The target is a DUF2087 domain-containing protein from an unclassified Chloroflexota bacterium.

Target sequence: MARLAPTPEEAKTLRSYLVDGRLTTIPAHEKKRRIVLRFLLERVFTEDRDYPEKEVNQRLALFHPDVASLRRYLVDGGHADREGGTYRRRGFRPEAPPTGT

Starting antibody Fv, with heavy (HC) and light (LC) chains each numbered sequentially: VH: DVQLQESGPSLVKPSQTLSLTCSVTGDSITNNLWSWIRKFPGNRLEYMGYVVSDGLTIYNPSLKSRISITRDTSKNQYYLDLNSVTTEDTATYYCANLLLDYWGQGTLVTVSA VL: DIVLTQSPATLSVTPGNSVSLSCRASQSISDNLHWYQQKSHESPRLLIKYASERESGIPSRFRGRGRGTRFRLSINSVETEDFGMYFCQQEYGAVFTFGGGTKLEIK

Folding the sequences together gives this model.
Amino acid sequence: MARLAPTPEEAKTLRSYLVDGRLTTIPAHEKKRRIVLRFLLERVFTEDRDYPEKEVNQRLALFHPDVASLRRYLVDGGHADREGGTYRRRGFRPEAPPTGT
Amino acid sequence: DVQLQESGPSLVKPSQTLSLTCSVTGDSITNNLWSWIRKFPGNRLEYMGYVVSDGLTIYNPSLKSRISITRDTSKNQYYLDLNSVTTEDTATYYCANLLLDYWGQGTLVTVSA
Amino acid sequence: DIVLTQSPATLSVTPGNSVSLSCRASQSISDNLHWYQQKSHESPRLLIKYASERESGIPSRFRGRGRGTRFRLSINSVETEDFGMYFCQQEYGAVFTFGGGTKLEIK
């Protein structure tokens, strides 16, 4: 699956908040928080389908234990929709192009 | 179906550690995030915290220095430890999943000299 | 901390009549508000999640509404099995809190 490469400034933010694949804290600053949420979105919602909240919690928990705040931020920030106890990613990312030879 | 059952002492002395076990049946403990909640005399409910995996927890700040929630996947159990209890910790203690749609029956713990 | 204030503390009703229970939050919590029923000597039972989404197996006479700071739980045509305590709970942040409860009792 292809992921859009972060800008240099976005990569700096990600390096400061991610240690050993885990989010050390949820950024208080909205601009930095959106960078982190986009990173999580791509890794939690890997398929274009509905995700039960239990599954969303399990996947988010790999990154940070405060799954309730992360779910709220993902919905409030317009990254995912929630309905009937399920979540759906907005704007699913296209697959990576094949590696050229 | 998932079932939760609290176990532990019904009487604890002040300054001691209150230790409770939640036994989970009908699913693996790794398939949920697991909470402790308590109800005080007078029907006030307090969310105590939850555990995701080893070392990954969220605790109510009012309990932060006294609370530990852990799990043992081989026994399919998770635990509450509450240090330095006082009579104000007298309550019915519930285990539940994070979403609070599965609850144990509750166990009354009295803290008394 | 987010304080949830429930009113009234006690609500007396004759079976067959309808009631509405109030929960007010000290700050906006969007729709991150859940409702529970607790009967004597039982554990709490989830009724409504996210202000208005009825949990599986909950009768349609239970309806939730609200957003922001003001939330209500309605019970149309109260049945004898509905008497007990009702609690609201917020899931807006890491630290969840409950309201003080409303006791629904027979008039």

All structures and binding effects described here are computed, not measured.

With HC Val52→Leu + HC Ile58→Tyr, the binder is expected to bind far less tightly. In the starting design, which is the baseline, both CDR-H2 residues lie against the target's Pro65, with HC Val52 also reaching Ala61 and HC Ile58 reaching Asp66. Larger side chains may crowd this patch, but the variant has no reliable pose in which to check.

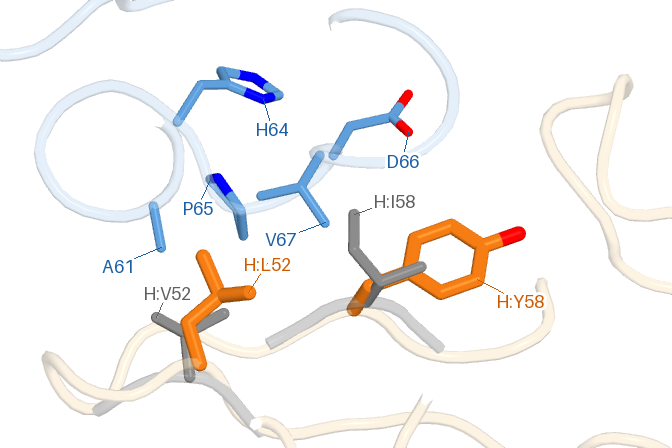
HC Val52→Leu + HC Ile58→Tyr overlaid on the baseline pose near target Ala61, Pro65 and Asp66, with old side chains gray, new ones orange and target residues blue. Only one of the repeated predictions is pictured each time, with dashes for its possible hydrogen bonds; some don't hold up in repeat predictions, and the text doesn't count them.

The short version for HC Val52→Ala + LC Tyr92→His: likely much worse binding. Alanine offers less surface to the target's Ala61 and Pro65. Histidine shrinks the CDR-L3 ring that rests on target Arg72, a residue LC Tyr92 also hydrogen-bonds through its backbone. Either loss could matter, and the model cannot place the variant with confidence.

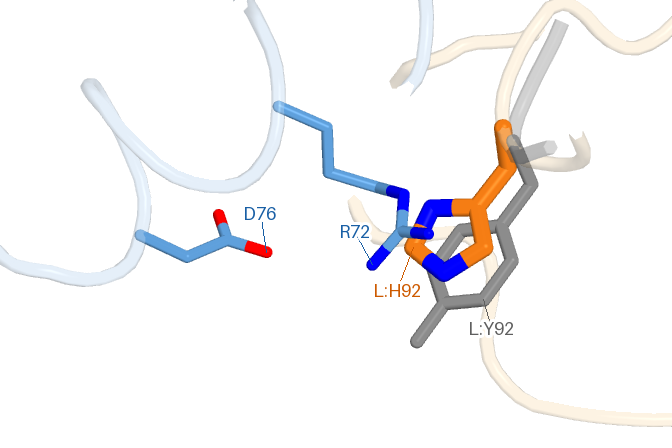
LC Tyr92→His overlaid on the baseline pose beside target Arg72 and Asp76.

In the model, LC Tyr50→Phe + LC Phe96→Tyr seems strongly unfavorable to binding. The first change removes the hydroxyl with which CDR-L2 hydrogen-bonds to target Glu53 and Tyr87. The second adds a hydroxyl where CDR-L3 meets the nonpolar target Ala68. Both plausibly mismatch their surroundings, though no dependable complex emerges.

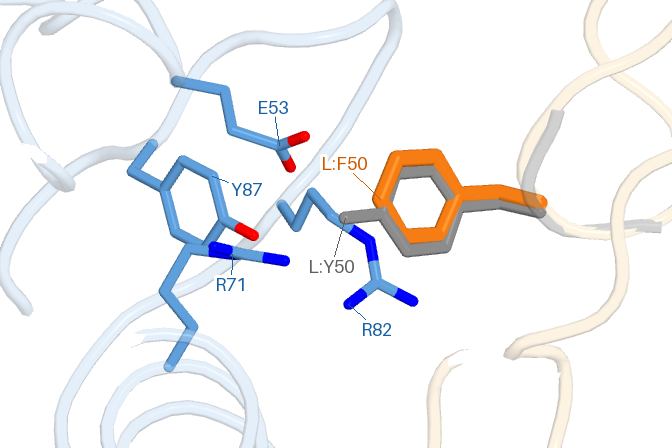
LC Tyr50→Phe overlaid on the baseline pose among target Glu53, Arg71, Arg82 and Tyr87.

HC Val52→Leu + LC Tyr92→Leu: a much worse binder, by prediction. The pose is again uncertain. Leucine lacks the flat aromatic face that suits target Arg72. Both larger and smaller replacements for HC Val52 have now fared badly, hinting at a close fit, although each came with another change.

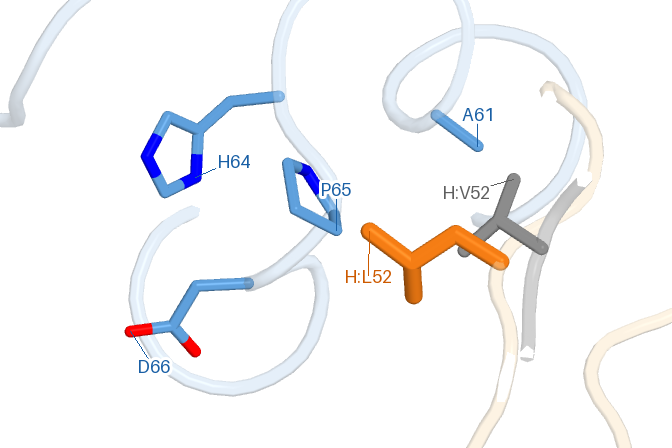
HC Val52→Leu overlaid on the baseline pose near target Ala61 and Pro65.

With LC Asp31→Gly + LC Tyr92→Phe, the binder may well bind far less avidly, according to the model. Glycine cannot keep the CDR-L1 salt bridge to target Arg82, whereas phenylalanine retains a ring for Arg72. The lost charge is the more obvious suspect, but without a trustworthy pose the tyrosine hydroxyl cannot be dismissed.

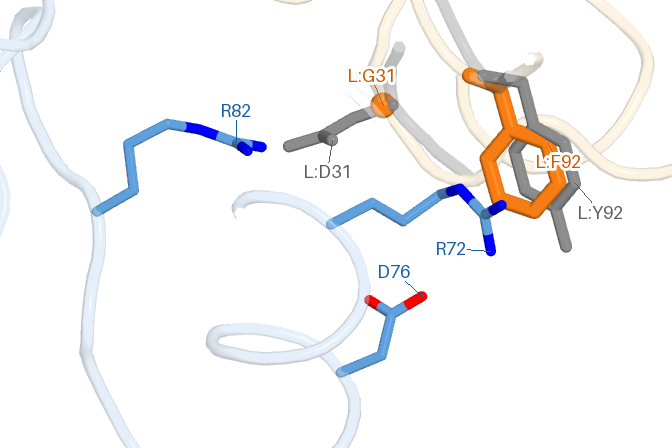
LC Asp31→Gly + LC Tyr92→Phe overlaid on the baseline pose near target Arg72, Asp76 and Arg82.

The model estimates that HC Asn31→Asp + HC Ile58→Leu diminishes binding. In CDR-H1, position 31 keeps its backbone hydrogen bond to target Gln58 and loses the one to Lys54. Leucine covers target Pro65 and Asp66 as isoleucine did, and HC Asp54 even gains a salt bridge to target Arg22. These mixed shifts do not clearly explain the decline.

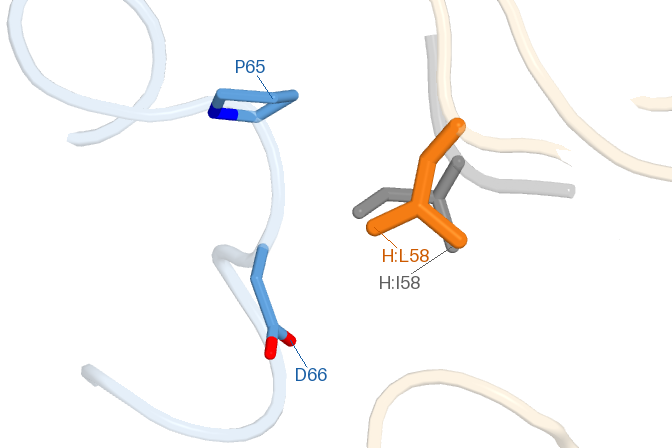
HC Ile58→Leu beside target Pro65 and Asp66.

With HC Asn32→Arg + LC Tyr92→Arg, the binder is expected to bind much less tightly. The original residues lie against target Lys54 and Arg72, respectively, so each change brings a positive charge toward another. Repulsion is a reasonable inference, although the binding geometry is unresolved.

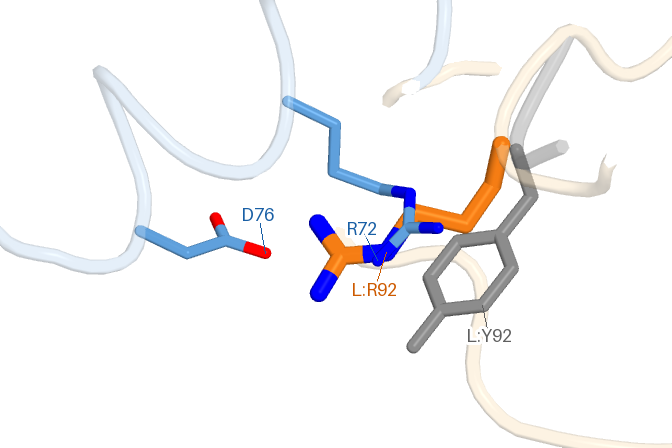
LC Tyr92→Arg overlaid on the baseline pose near target Arg72 and Asp76.

The short version for HC Thr30→Phe + LC Asp31→Asn: likely far worse binding. HC Thr30 only grazes target Gln58, and the modelled pose is too doubtful to show where a phenyl ring would go. Asparagine preserves the shape of LC Asp31 but not its charge. Both variants that give up the salt bridge to target Arg82 therefore fare poorly, which suggests that it matters.

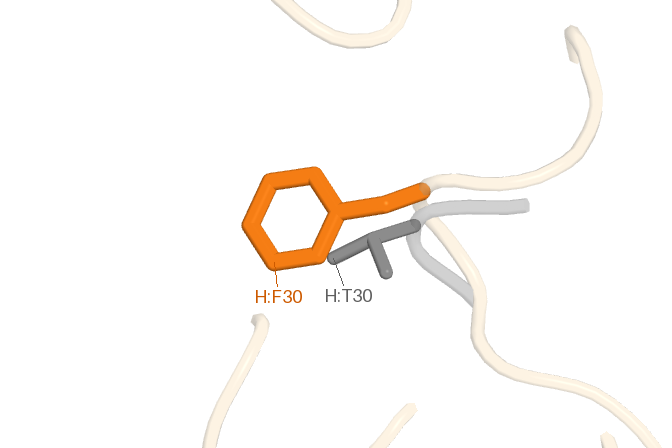
HC Thr30→Phe overlaid on the baseline pose, with no target residue near enough to draw.

It seems from the prediction that HC Asn32→Asp + HC Leu56→Arg is favorable to binding. Aspartate stays against target Lys54 and adds a salt bridge. In CDR-H2, where leucine made only glancing contact, arginine lies along target Arg22 and Pro65 and hydrogen-bonds to the backbone of Ala61 and Phe63. Its positive charge sits near Arg22, but HC Asp54 now pairs with that residue, perhaps easing the repulsion. HC Leu33 gains contact with target Asn57 and Ala61, while LC Glu53 loses a hydrogen bond to the backbone of target Gly84. This variant becomes the baseline.

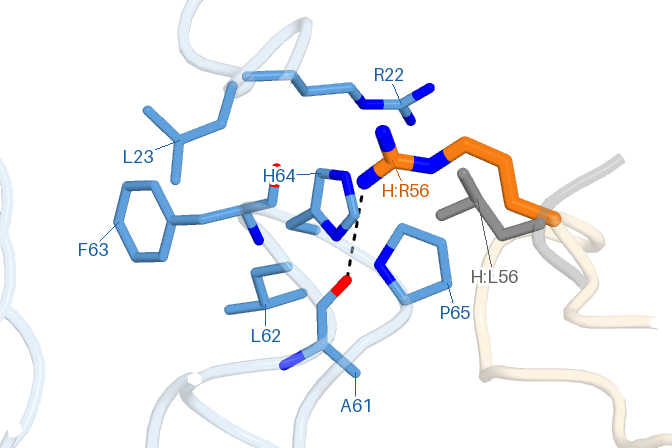
HC Leu56→Arg among target Arg22, Ala61, Phe63 and Pro65.

HC Leu98→Phe + HC Leu99→Gln: a better binder, as computed. Both positions are in CDR-H3. Phenylalanine settles against target Asn57 and Val67, which leucine hardly reached. Glutamine replaces a nonpolar contact to target Glu53 with a hydrogen bond and also lies against Lys54. The pair appears to fill spare room and give a charged group a polar partner. Both changes join the baseline.

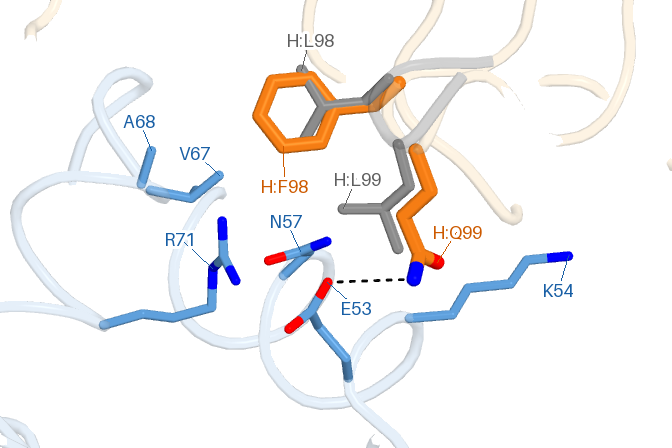
HC Leu98→Phe + HC Leu99→Gln near target Glu53, Lys54, Asn57 and Val67.

With HC Asp32→Asn + HC Asp54→Ser, the modelled binder may well bind less avidly. Asparagine still touches target Lys54 but forms no salt bridge, and serine gives up both the packing and the salt bridge with target Arg22. The hydrogen bond from HC Gln99 to target Glu53 also disappears. The result supports pairing these basic residues with acids, without showing which pair matters more, and both aspartates stay.

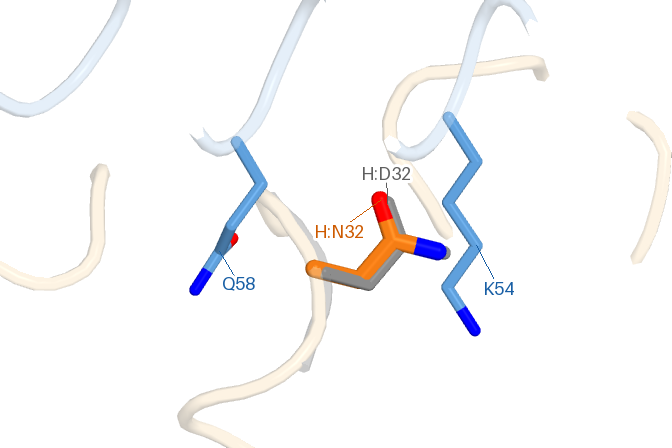
HC Asp32→Asn beside target Lys54 and Gln58.

The model estimates that LC Tyr92→Trp + LC Ala94→Pro boosts binding. Tryptophan preserves the backbone hydrogen bond and packing with target Arg72, and its broader ring may suit the guanidinium group better than any earlier replacement. Proline rests on target Asp66, which alanine only brushed, and may stiffen CDR-L3. LC Glu91 loses contact with target Ala68. The two changes enter the baseline together, their contributions unseparated.

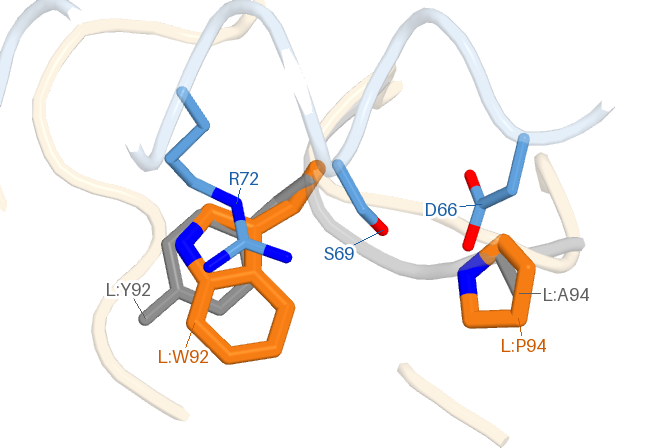
LC Tyr92→Trp + LC Ala94→Pro near target Asp66, Ser69 and Arg72.

With HC Asn31→Ser + HC Ile58→Phe, the binder is expected to bind far less tightly. Serine keeps the backbone hydrogen bond to target Gln58, but phenylalanine touches only Asp66 and no longer Pro65. Farther away, HC Asp32 loses its salt bridge to target Lys54, and HC Gln99 its hydrogen bond to target Glu53. Since tyrosine and leucine at HC 58 also appeared in weaker variants, isoleucine's particular shape may be important.

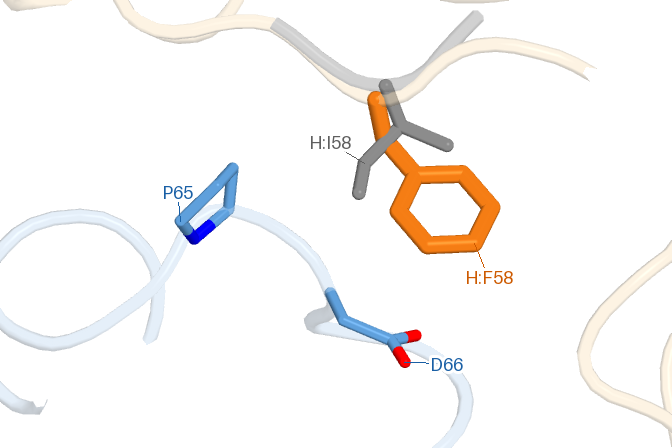
HC Ile58→Phe beside target Pro65 and Asp66.

The short version for LC Tyr50→Asn + LC Glu53→Arg: likely worse binding. Asparagine hydrogen-bonds to target Arg82 and touches Gly84 and Gly85, but abandons tyrosine's bonds to target Glu53 and Tyr87. Arginine scarcely reaches target Gly84, whereas glutamate bonded to the backbone of Gly85. HC Asp27 also loses its salt bridge to target Lys54, and HC Gln99 switches from target Glu53 to Asn57. The new contacts apparently do not replace the network around the tyrosine.

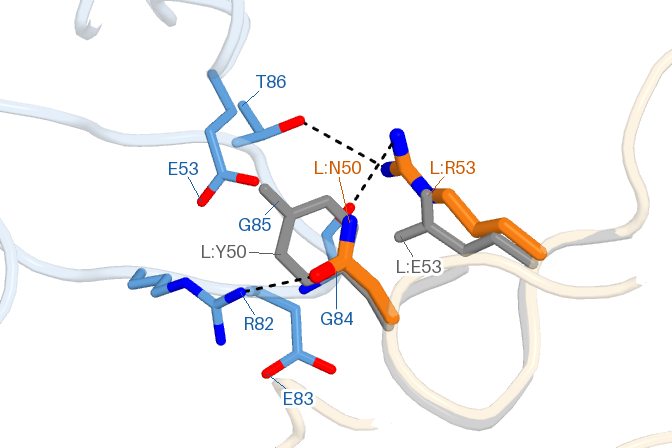
LC Tyr50→Asn + LC Glu53→Arg near target Glu53, Arg82, Gly84 and Gly85, with the baseline binder overlaid on the variant's pose.

HC Leu33→Phe + HC Ser53→Tyr seems, in the model, unfavorable to binding. Phenylalanine meets the same target residues as leucine (Asn57, Gln58, Ala61 and Val67), and tyrosine adds packing on Ala61 and Leu62. Yet HC Asp27 loses its salt bridge to target Lys54, while HC Tyr50 and HC Asp54 lose packing on target Pro65 and Arg22, respectively. Added bulk against the target helix may displace neighboring contacts.

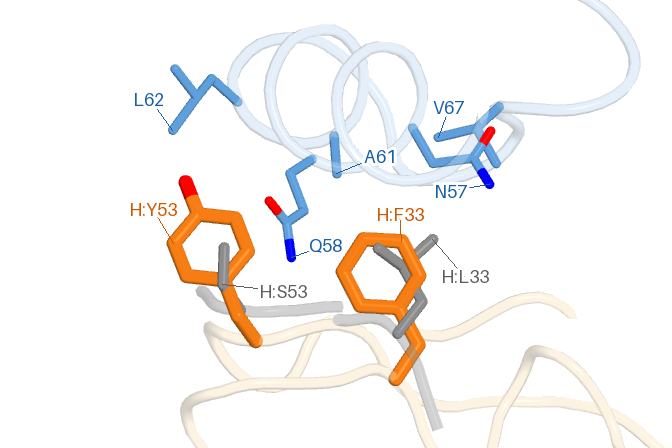
HC Leu33→Phe + HC Ser53→Tyr against target Asn57, Gln58, Ala61, Leu62 and Val67.

HC Tyr50→Gln + LC Gly93→Pro: a far worse binder, by prediction. Glutamine keeps the hydrogen bond to the backbone of target Pro65 but loses the ring's packing against it. Proline gains contact with target Ser69, yet the adjacent LC Trp92 loses its backbone hydrogen bond to target Arg72, possibly because the loop needs glycine's flexibility.

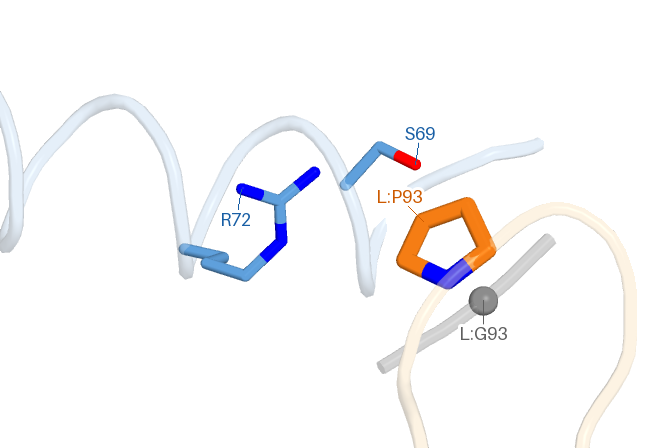
LC Gly93→Pro near target Ser69 and Arg72.

The best design carries HC Asn32→Asp + HC Leu56→Arg + HC Leu98→Phe + HC Leu99→Gln + LC Tyr92→Trp + LC Ala94→Pro. It has a confidently modelled interface and is predicted to bind far better than the starting design.

Final sequence: VH: DVQLQESGPSLVKPSQTLSLTCSVTGDSITNDLWSWIRKFPGNRLEYMGYVVSDGRTIYNPSLKSRISITRDTSKNQYYLDLNSVTTEDTATYYCANFQLDYWGQGTLVTVSA VL: DIVLTQSPATLSVTPGNSVSLSCRASQSISDNLHWYQQKSHESPRLLIKYASERESGIPSRFRGRGRGTRFRLSINSVETEDFGMYFCQQEWGPVFTFGGGTKLEIK

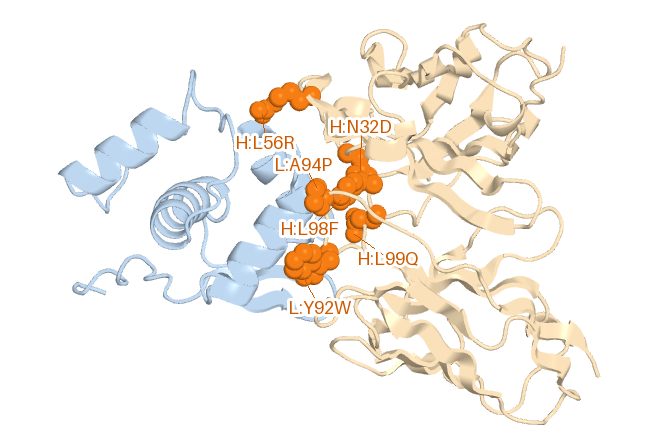
The final complex, with the target pale blue, the binder pale orange and side chains that differ from the start as orange spheres.

Because every variant pairs two changes, preferences at single positions remain inferences. The predictions favor acids facing the target's basic residues: HC Asp27 and HC Asp32 at Lys54, HC Asp54 at Arg22, LC Asp31 at Arg82 and LC Glu91 at Arg71. Target Arg72 suits a broad aromatic ring, LC Trp92, backed by a main-chain hydrogen bond. Target Glu53 suits hydrogen-bond donors such as LC Tyr50 and HC Gln99.

The target surface from Asn57 to Ala68 favors closely fitted, mostly nonpolar side chains: HC Leu33, HC Tyr50, HC Val52, HC Ile58 and HC Phe98, with LC Pro94 and LC Phe96. At its edge, HC Arg56 can reach the target's backbone.

The predictions disfavor neutralizing the salt-bridging acids, bringing uncompensated positive charge toward target Lys54 or Arg72, replacing either chain's Tyr50, and putting proline at LC 93. Extra bulk appears useful where contact is loose, as at HC 98 and LC 94, but is best avoided around target Ala61 and Pro65 where the binder already fits closely.